# Fitting a nanobody to a bacterial Pleckstrin homology domain

The surface this nanobody covers is made of an exposed strand, the C-terminal helix beside it and a few neighbouring turns. It belongs to a bacterial Pleckstrin homology domain-containing protein from Streptosporangiaceae.

Target sequence: MFQVEIRDGMLVLRHEPWTRLLVGRARTSVPLAAIREVRLVPAPLAEARGLRRGLVVSGFLKVGVWTGLDGVKRLICARRAPGVRIILHRRITGIDELVLSVGDAERLRARIAGVSA

Starting nanobody: EVQLLESGGGEVQPGGSLRLSCAASGFTIGDAVMSWYRQAPGKQREWVSTIYRNGNTTYAESVKGRFTISRDNAKNTLYLQMSSLRAEDTAVYYCAKRDFLIGPTTVRFGNYWGQGTLVTVKP

Predicted complex (target, then binder):
Amino acid sequence: MFQVEIRDGMLVLRHEPWTRLLVGRARTSVPLAAIREVRLVPAPLAEARGLRRGLVVSGFLKVGVWTGLDGVKRLICARRAPGVRIILHRRITGIDELVLSVGDAERLRARIAGVSA
Amino acid sequence: EVQLLESGGGEVQPGGSLRLSCAASGFTIGDAVMSWYRQAPGKQREWVSTIYRNGNTTYAESVKGRFTISRDNAKNTLYLQMSSLRAEDTAVYYCAKRDFLIGPTTVRFGNYWGQGTLVTVKP
Repeated sequence: MFQVEIRDGMLVLRHEPWTRLLVGRARTSVPLAAIREVRLVPAPLAEARGLRRGLVVSGFLKVGVWTGLDGVKRLICARRAPGVRIILHRRITGIDELVLSVGDAERLRARIAGVSA
Repeated sequence: EVQLLESGGGEVQPGGSLRLSCAASGFTIGDAVMSWYRQAPGKQREWVSTIYRNGNTTYAESVKGRFTISRDNAKNTLYLQMSSLRAEDTAVYYCAKRDFLIGPTTVRFGNYWGQGTLVTVKP
């Protein structure tokens, strides 16, 4: 779905070609300073609610951008795997949250904490 | 106890330059992630720049190429060199030390703040 990289003070998601139209970009880059919170989530698929622009395969996959009724904008790349919910400063990034399935969510959270503070 | 004291603000003409300083105490500045923020009258505080422990720097798009963040670990001081100043750069500038609270499933980030120093770019 994507590859995760932390470099040069940025969190970078490199989106796989088949997902790029769904998320609207080839990669997502946010400054680490724009991260307000990182939460471990056992079921990222359950975190997406509201109006969507993306792909849903029921019970398996969510890819795209969700906007909740409260206006919260989420970039979602989720599958049947644990992951993270990353809360962002909307004014810096244009996105309120990233909801991601990742292979080692605890390691990603620890790495973001270690380089961000 | 963490303390941050900004200085170096003042009035300047458009196109001018200023260097802001932030004296830190209660921690070693080279071991911290340090930032500058600013708040224009009637607006929310906005991020300007960050320097990370390894020396990497990041900037808000509005200041790239005009502002440079740096630090002097021997003086325990953070700097912001501002050049090509514009009227929209008028704000109170704040030094910030980034910190975090780690819980079982969550990391939350916050800042310790200085008192701020006013920069006014005259019309």

All structures and outcomes here are computed, and none has been checked by experiment. Numbering runs sequentially along each chain, with no antibody scheme, and residues are the binder's unless marked as the target's.

CDR3 pairs with the target strand at R36, V38 and L40, while CDR2 reaches from the target's D8–G9 loop to the end of its helix. Each variant is compared with the working design, the best so far, which is initially the starting nanobody.

## The target's short loop

T58→V replaces a threonine lying against target G9. The variant is one to drop, predicted to bind worse. Valine keeps that contact, and T50 and R98 even add contacts with target A33, so the contacts don't explain the loss.

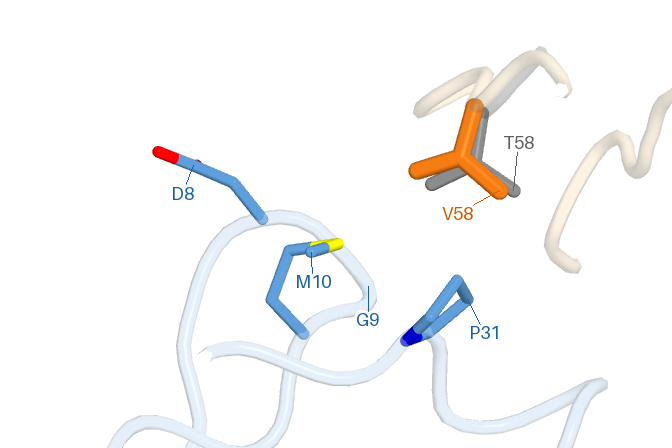
T58→V near target G9 and M10, with the old side chain gray, the new one orange and target residues blue. Here and below, any dashes link polar atoms that lie close in one sampled model; some don't hold up in repeat predictions, and the text doesn't count them.

Y52→I changes a tyrosine that rests on target G9 and L32 and hydrogen-bonds to the backbone of target A33. The mutation is predicted to be detrimental to binding. Isoleucine reaches only target G9, and R98 loses its bond to target S116, suggesting that the tyrosine also helps seat CDR3.

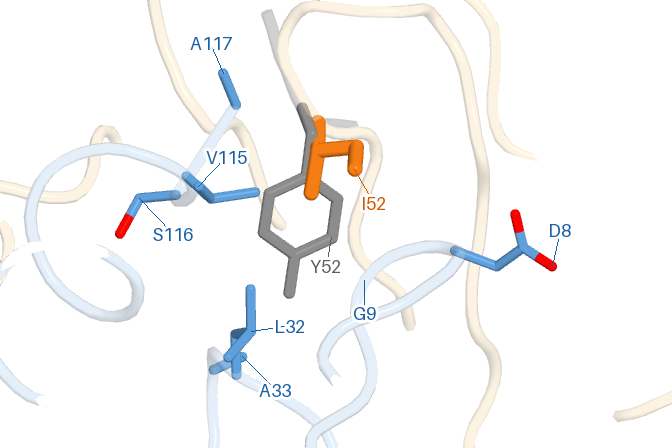
Y52→I among target G9, L32 and A33.

## The helix and neighbouring strand

R53→T and T105→E come together. R53 hydrogen-bonds to the backbone of target G114 and A117, and T105 pairs backbone to backbone with target L40. The computed verdict is greatly reduced binding. No reliable bound arrangement emerges, and neither mutation can be blamed alone.

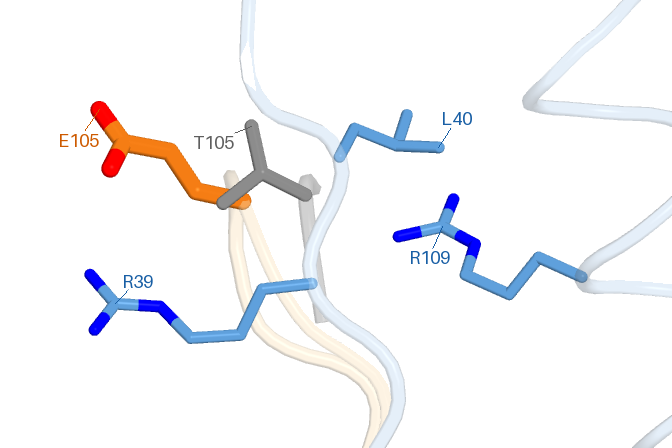
T105→E near target R39, L40 and R109.

I102→H alters a CDR3 residue that only grazes target R109. This binder is a weaker predicted hit than the working design. Histidine makes equally little contact, but a backbone bond to target R109 moves from G103 to T105, perhaps reflecting a less favorable loop shape.

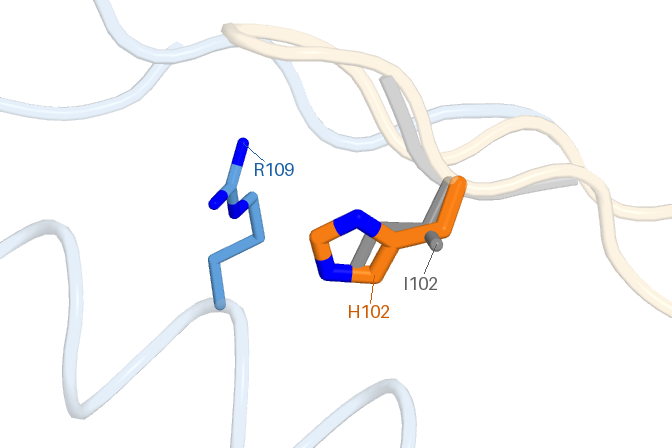
I102→H beside target R109.

R53→L with D99→V replaces both the arginine bonded to the helix end and an aspartate that brushes target A117. The variant shows a large loss in predicted affinity. Leucine hardly reaches target A117, valine has no lasting contact, and the bonds from R98 to target S116 and G103 to target R109 disappear. Losing the arginine's hydrogen bonds is a plausible cause, though this pair alone cannot establish it.

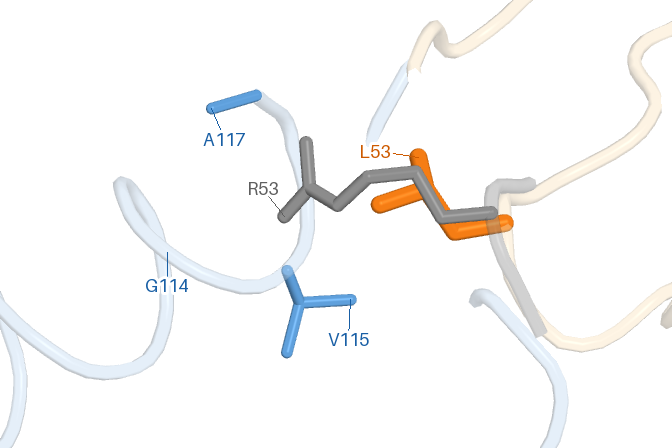
R53→L near target G114, V115 and A117.

## Around the groove and the target's C-terminus

F109→Y adds a hydroxyl to a ring nestled among target I35, R36, I112, A113 and S116, at a position whose backbone pairs with target R36. This one is a drop, expected to bind far worse. The complex has no dependable pose, possibly because the largely nonpolar groove cannot accommodate the hydroxyl.

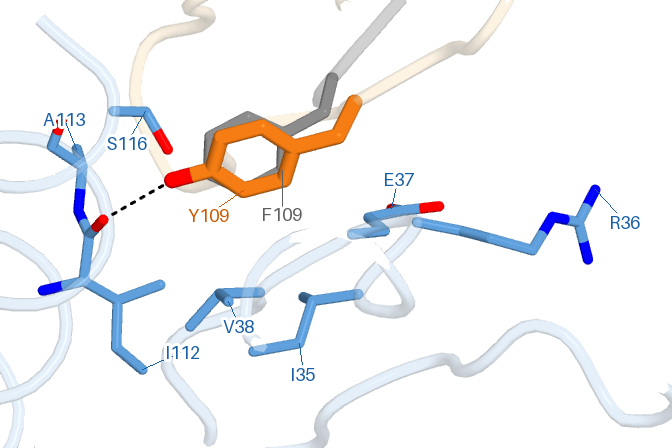
F109→Y among target I35, R36, I112 and A113.

Y52→W enlarges the ring that lies on target G9 and L32 and bonds to target A33. Relative to the working design, it is predicted to be strongly detrimental. Tryptophan touches all three residues but lacks the hydrogen bond, and R98 loses its packing against target A33 and its bond to target S116. Extra aromatic surface apparently cannot replace tyrosine's fit.

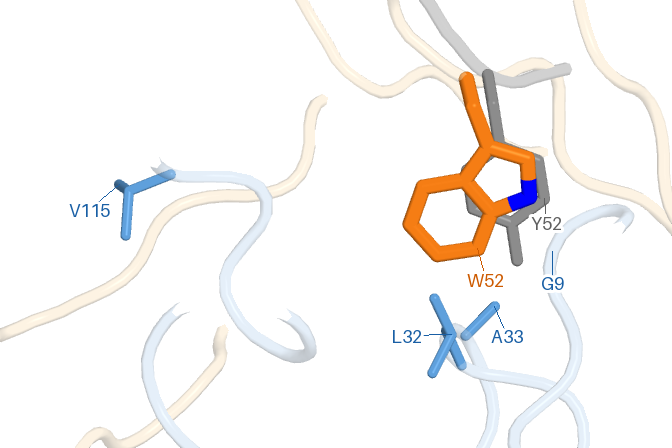
Y52→W beside target G9, L32 and A33.

D99→V, now alone, replaces the aspartate that brushes target A117. The verdict is greatly improved predicted binding, and this becomes the working design. Valine also just skims target A117, but neighbouring R98 now packs against that residue. Removing a negative charge near the target's C-terminus may help, or valine may steady CDR3. The result also points to R53→L as the harmful half of the earlier pair.

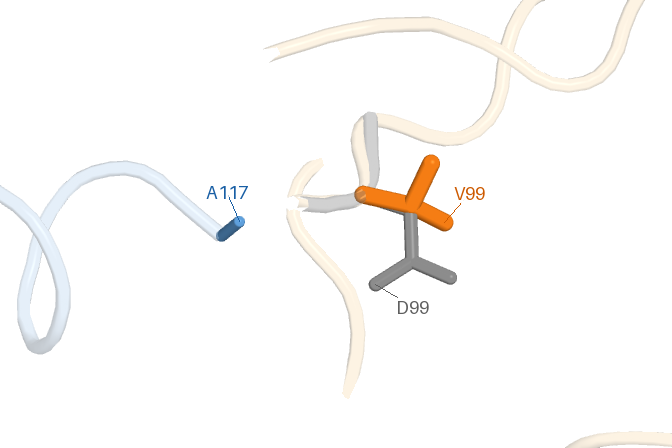
D99→V next to target A117.

## The CDR2 rim and the base of CDR3

N56→H changes a CDR2 asparagine resting against target D8. The binder is modelled as a weaker hit than the working design. Histidine keeps the same contact, so the cause is unclear, although its bulk may be awkward here.

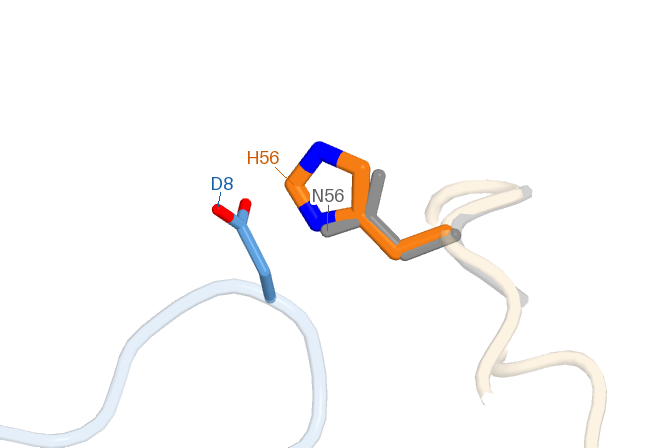
N56→H beside target D8.

R98→E and P104→E put two acids into CDR3. R98 hydrogen-bonds to the backbone of target L32, I35 and S116 and lies against target A33 and A117, while the P104 backbone bonds to target R109. Predicted affinity falls sharply. The binder cannot be placed with confidence. Glutamate cannot donate arginine's hydrogen bonds, which may explain this, but losing proline could contribute too.

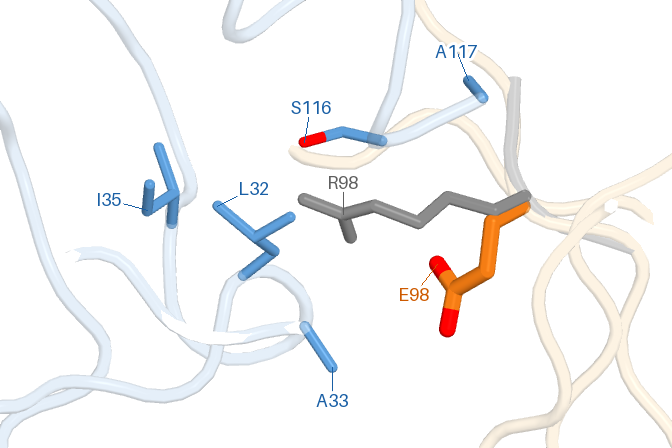
R98→E laid onto the working design's pose, near target L32, I35 and S116.

R98→M swaps that same arginine, with its bonds to the target backbone, for a long, uncharged side chain. This is a drop, with far worse predicted binding. Again no convincing pose appears, suggesting that length is insufficient without the guanidinium group.

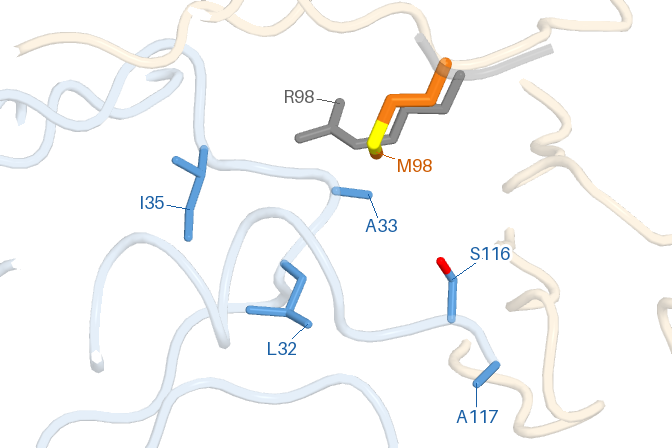
R98→M among target L32, A33, I35 and S116.

Y52→N puts a small polar residue where tyrosine spans target G9, L32 and A33. The mutation is expected to be very detrimental to binding. Asparagine only skims target D8 and G9, R98 loses contact with target S116 and A117, and I102 with target R109. Taken with isoleucine and tryptophan, this suggests a need for both tyrosine's reach and its hydroxyl.

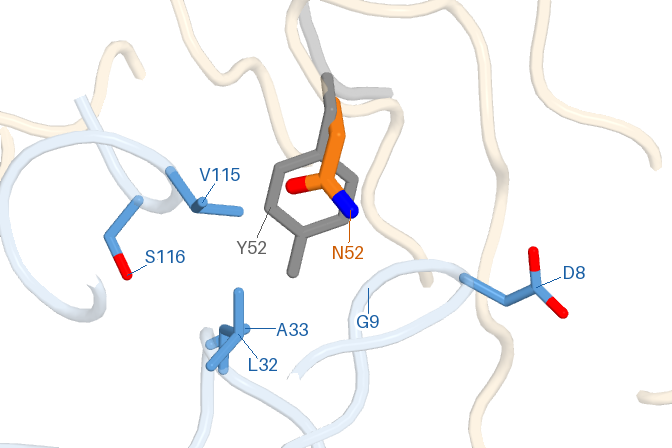
Y52→N near target D8, G9, L32 and A33.

## The groove and the edges of the site

F109→Q replaces the ring between the target's strand and helix with a flexible amide. The computed verdict is much reduced binding. No trustworthy pose remains. As with tyrosine, a polar group probably suits the groove around target I35 and I112 poorly.

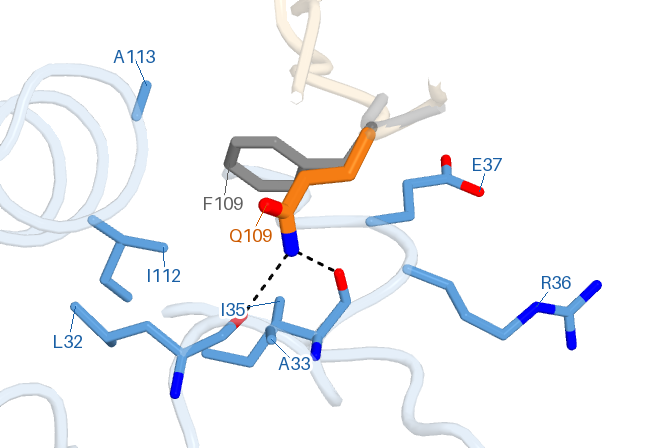
F109→Q among target I35, R36, I112 and A113.

N56→A trims the asparagine against target D8 to a methyl group. This binder is a stronger predicted hit and becomes the working design, retaining V99. Alanine still touches target D8, so the contacts offer no clear explanation. Alongside the histidine result, it suggests that a small residue fits best.

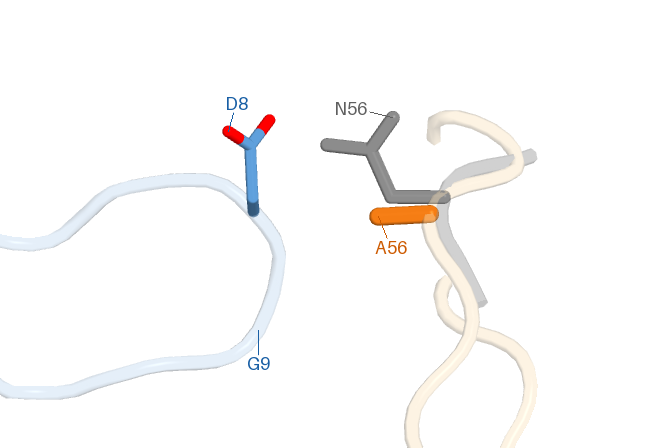
N56→A beside target D8 and G9.

R53→Q shortens and neutralizes the side chain bonded to target G114 and A117. The variant takes a large loss in computed affinity. Glutamine makes no sustained contact, and R98 lets go of target S116 and A117. New contacts from T50 to target A33 and Y52 to target G9 do not compensate. Arginine's reach and charge likely suit the exposed carbonyls at the helix end.

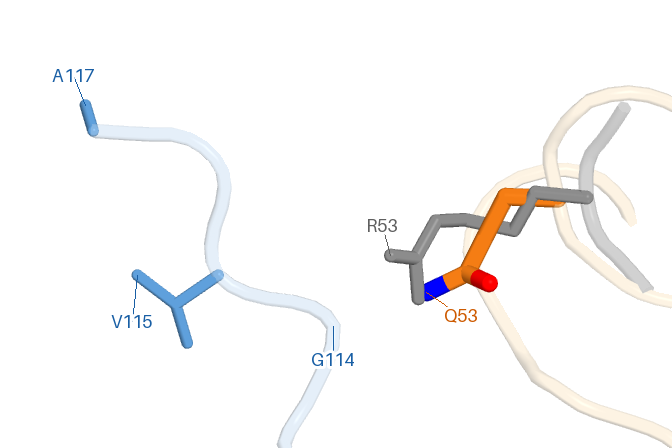
R53→Q near target G114, V115 and A117.

F100→A and G103→S come together in CDR3, where F100 lies against target A113 and A117 and the G103 backbone bonds to target R109. The variant is a keeper, predicted to bind better. Alanine only brushes target A117, serine preserves the backbone bond, and R98 stops packing against target A117. These contacts don't explain the gain, and neither mutation can be credited separately.

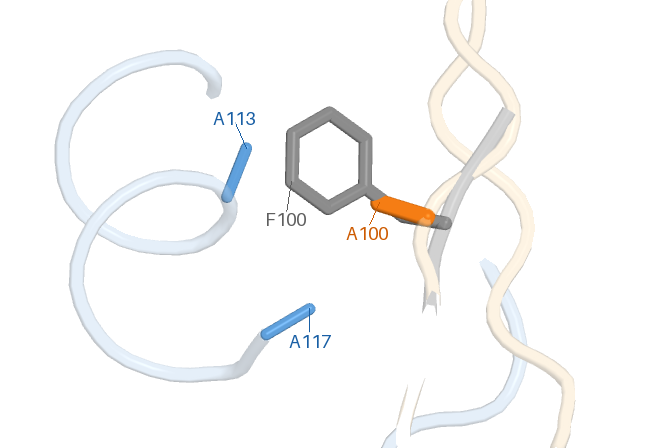
F100→A beside target A113 and A117.

## What this target wants

The best design overall carries N56→A, D99→V, F100→A and G103→S. It has a confidently modelled interface and is predicted to bind far better than the start.

Final sequence: EVQLLESGGGEVQPGGSLRLSCAASGFTIGDAVMSWYRQAPGKQREWVSTIYRNGATTYAESVKGRFTISRDNAKNTLYLQMSSLRAEDTAVYYCAKRVALISPTTVRFGNYWGQGTLVTVKP

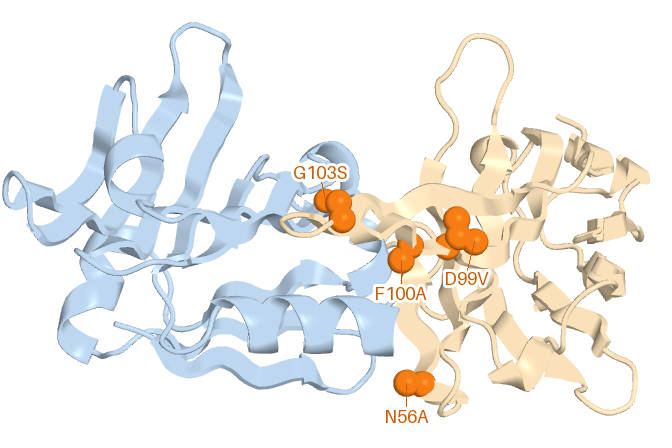
The final complex, with the target pale blue, the binder pale orange and side chains that differ from the start as orange spheres.

The predictions favor a binder that hydrogen-bonds to the target's backbone and fills its groove. That means tyrosine at 52 for target A33, arginine at 53 for the helix end, arginine at 98 to bridge target L32, I35 and S116, and phenylalanine at 109 between target I35 and I112. The backbones of T105, V107 and F109 pair with the target strand, while framework W47 covers target P31, A33 and I92.

Around that core, they favor alanine at 56, valine over aspartate at 99, and A100 with S103 as a pair. They argue against histidine at 56 or 102, valine at 58, polar groups at 109, resizing Y52, and giving up the arginine at either 53 or 98.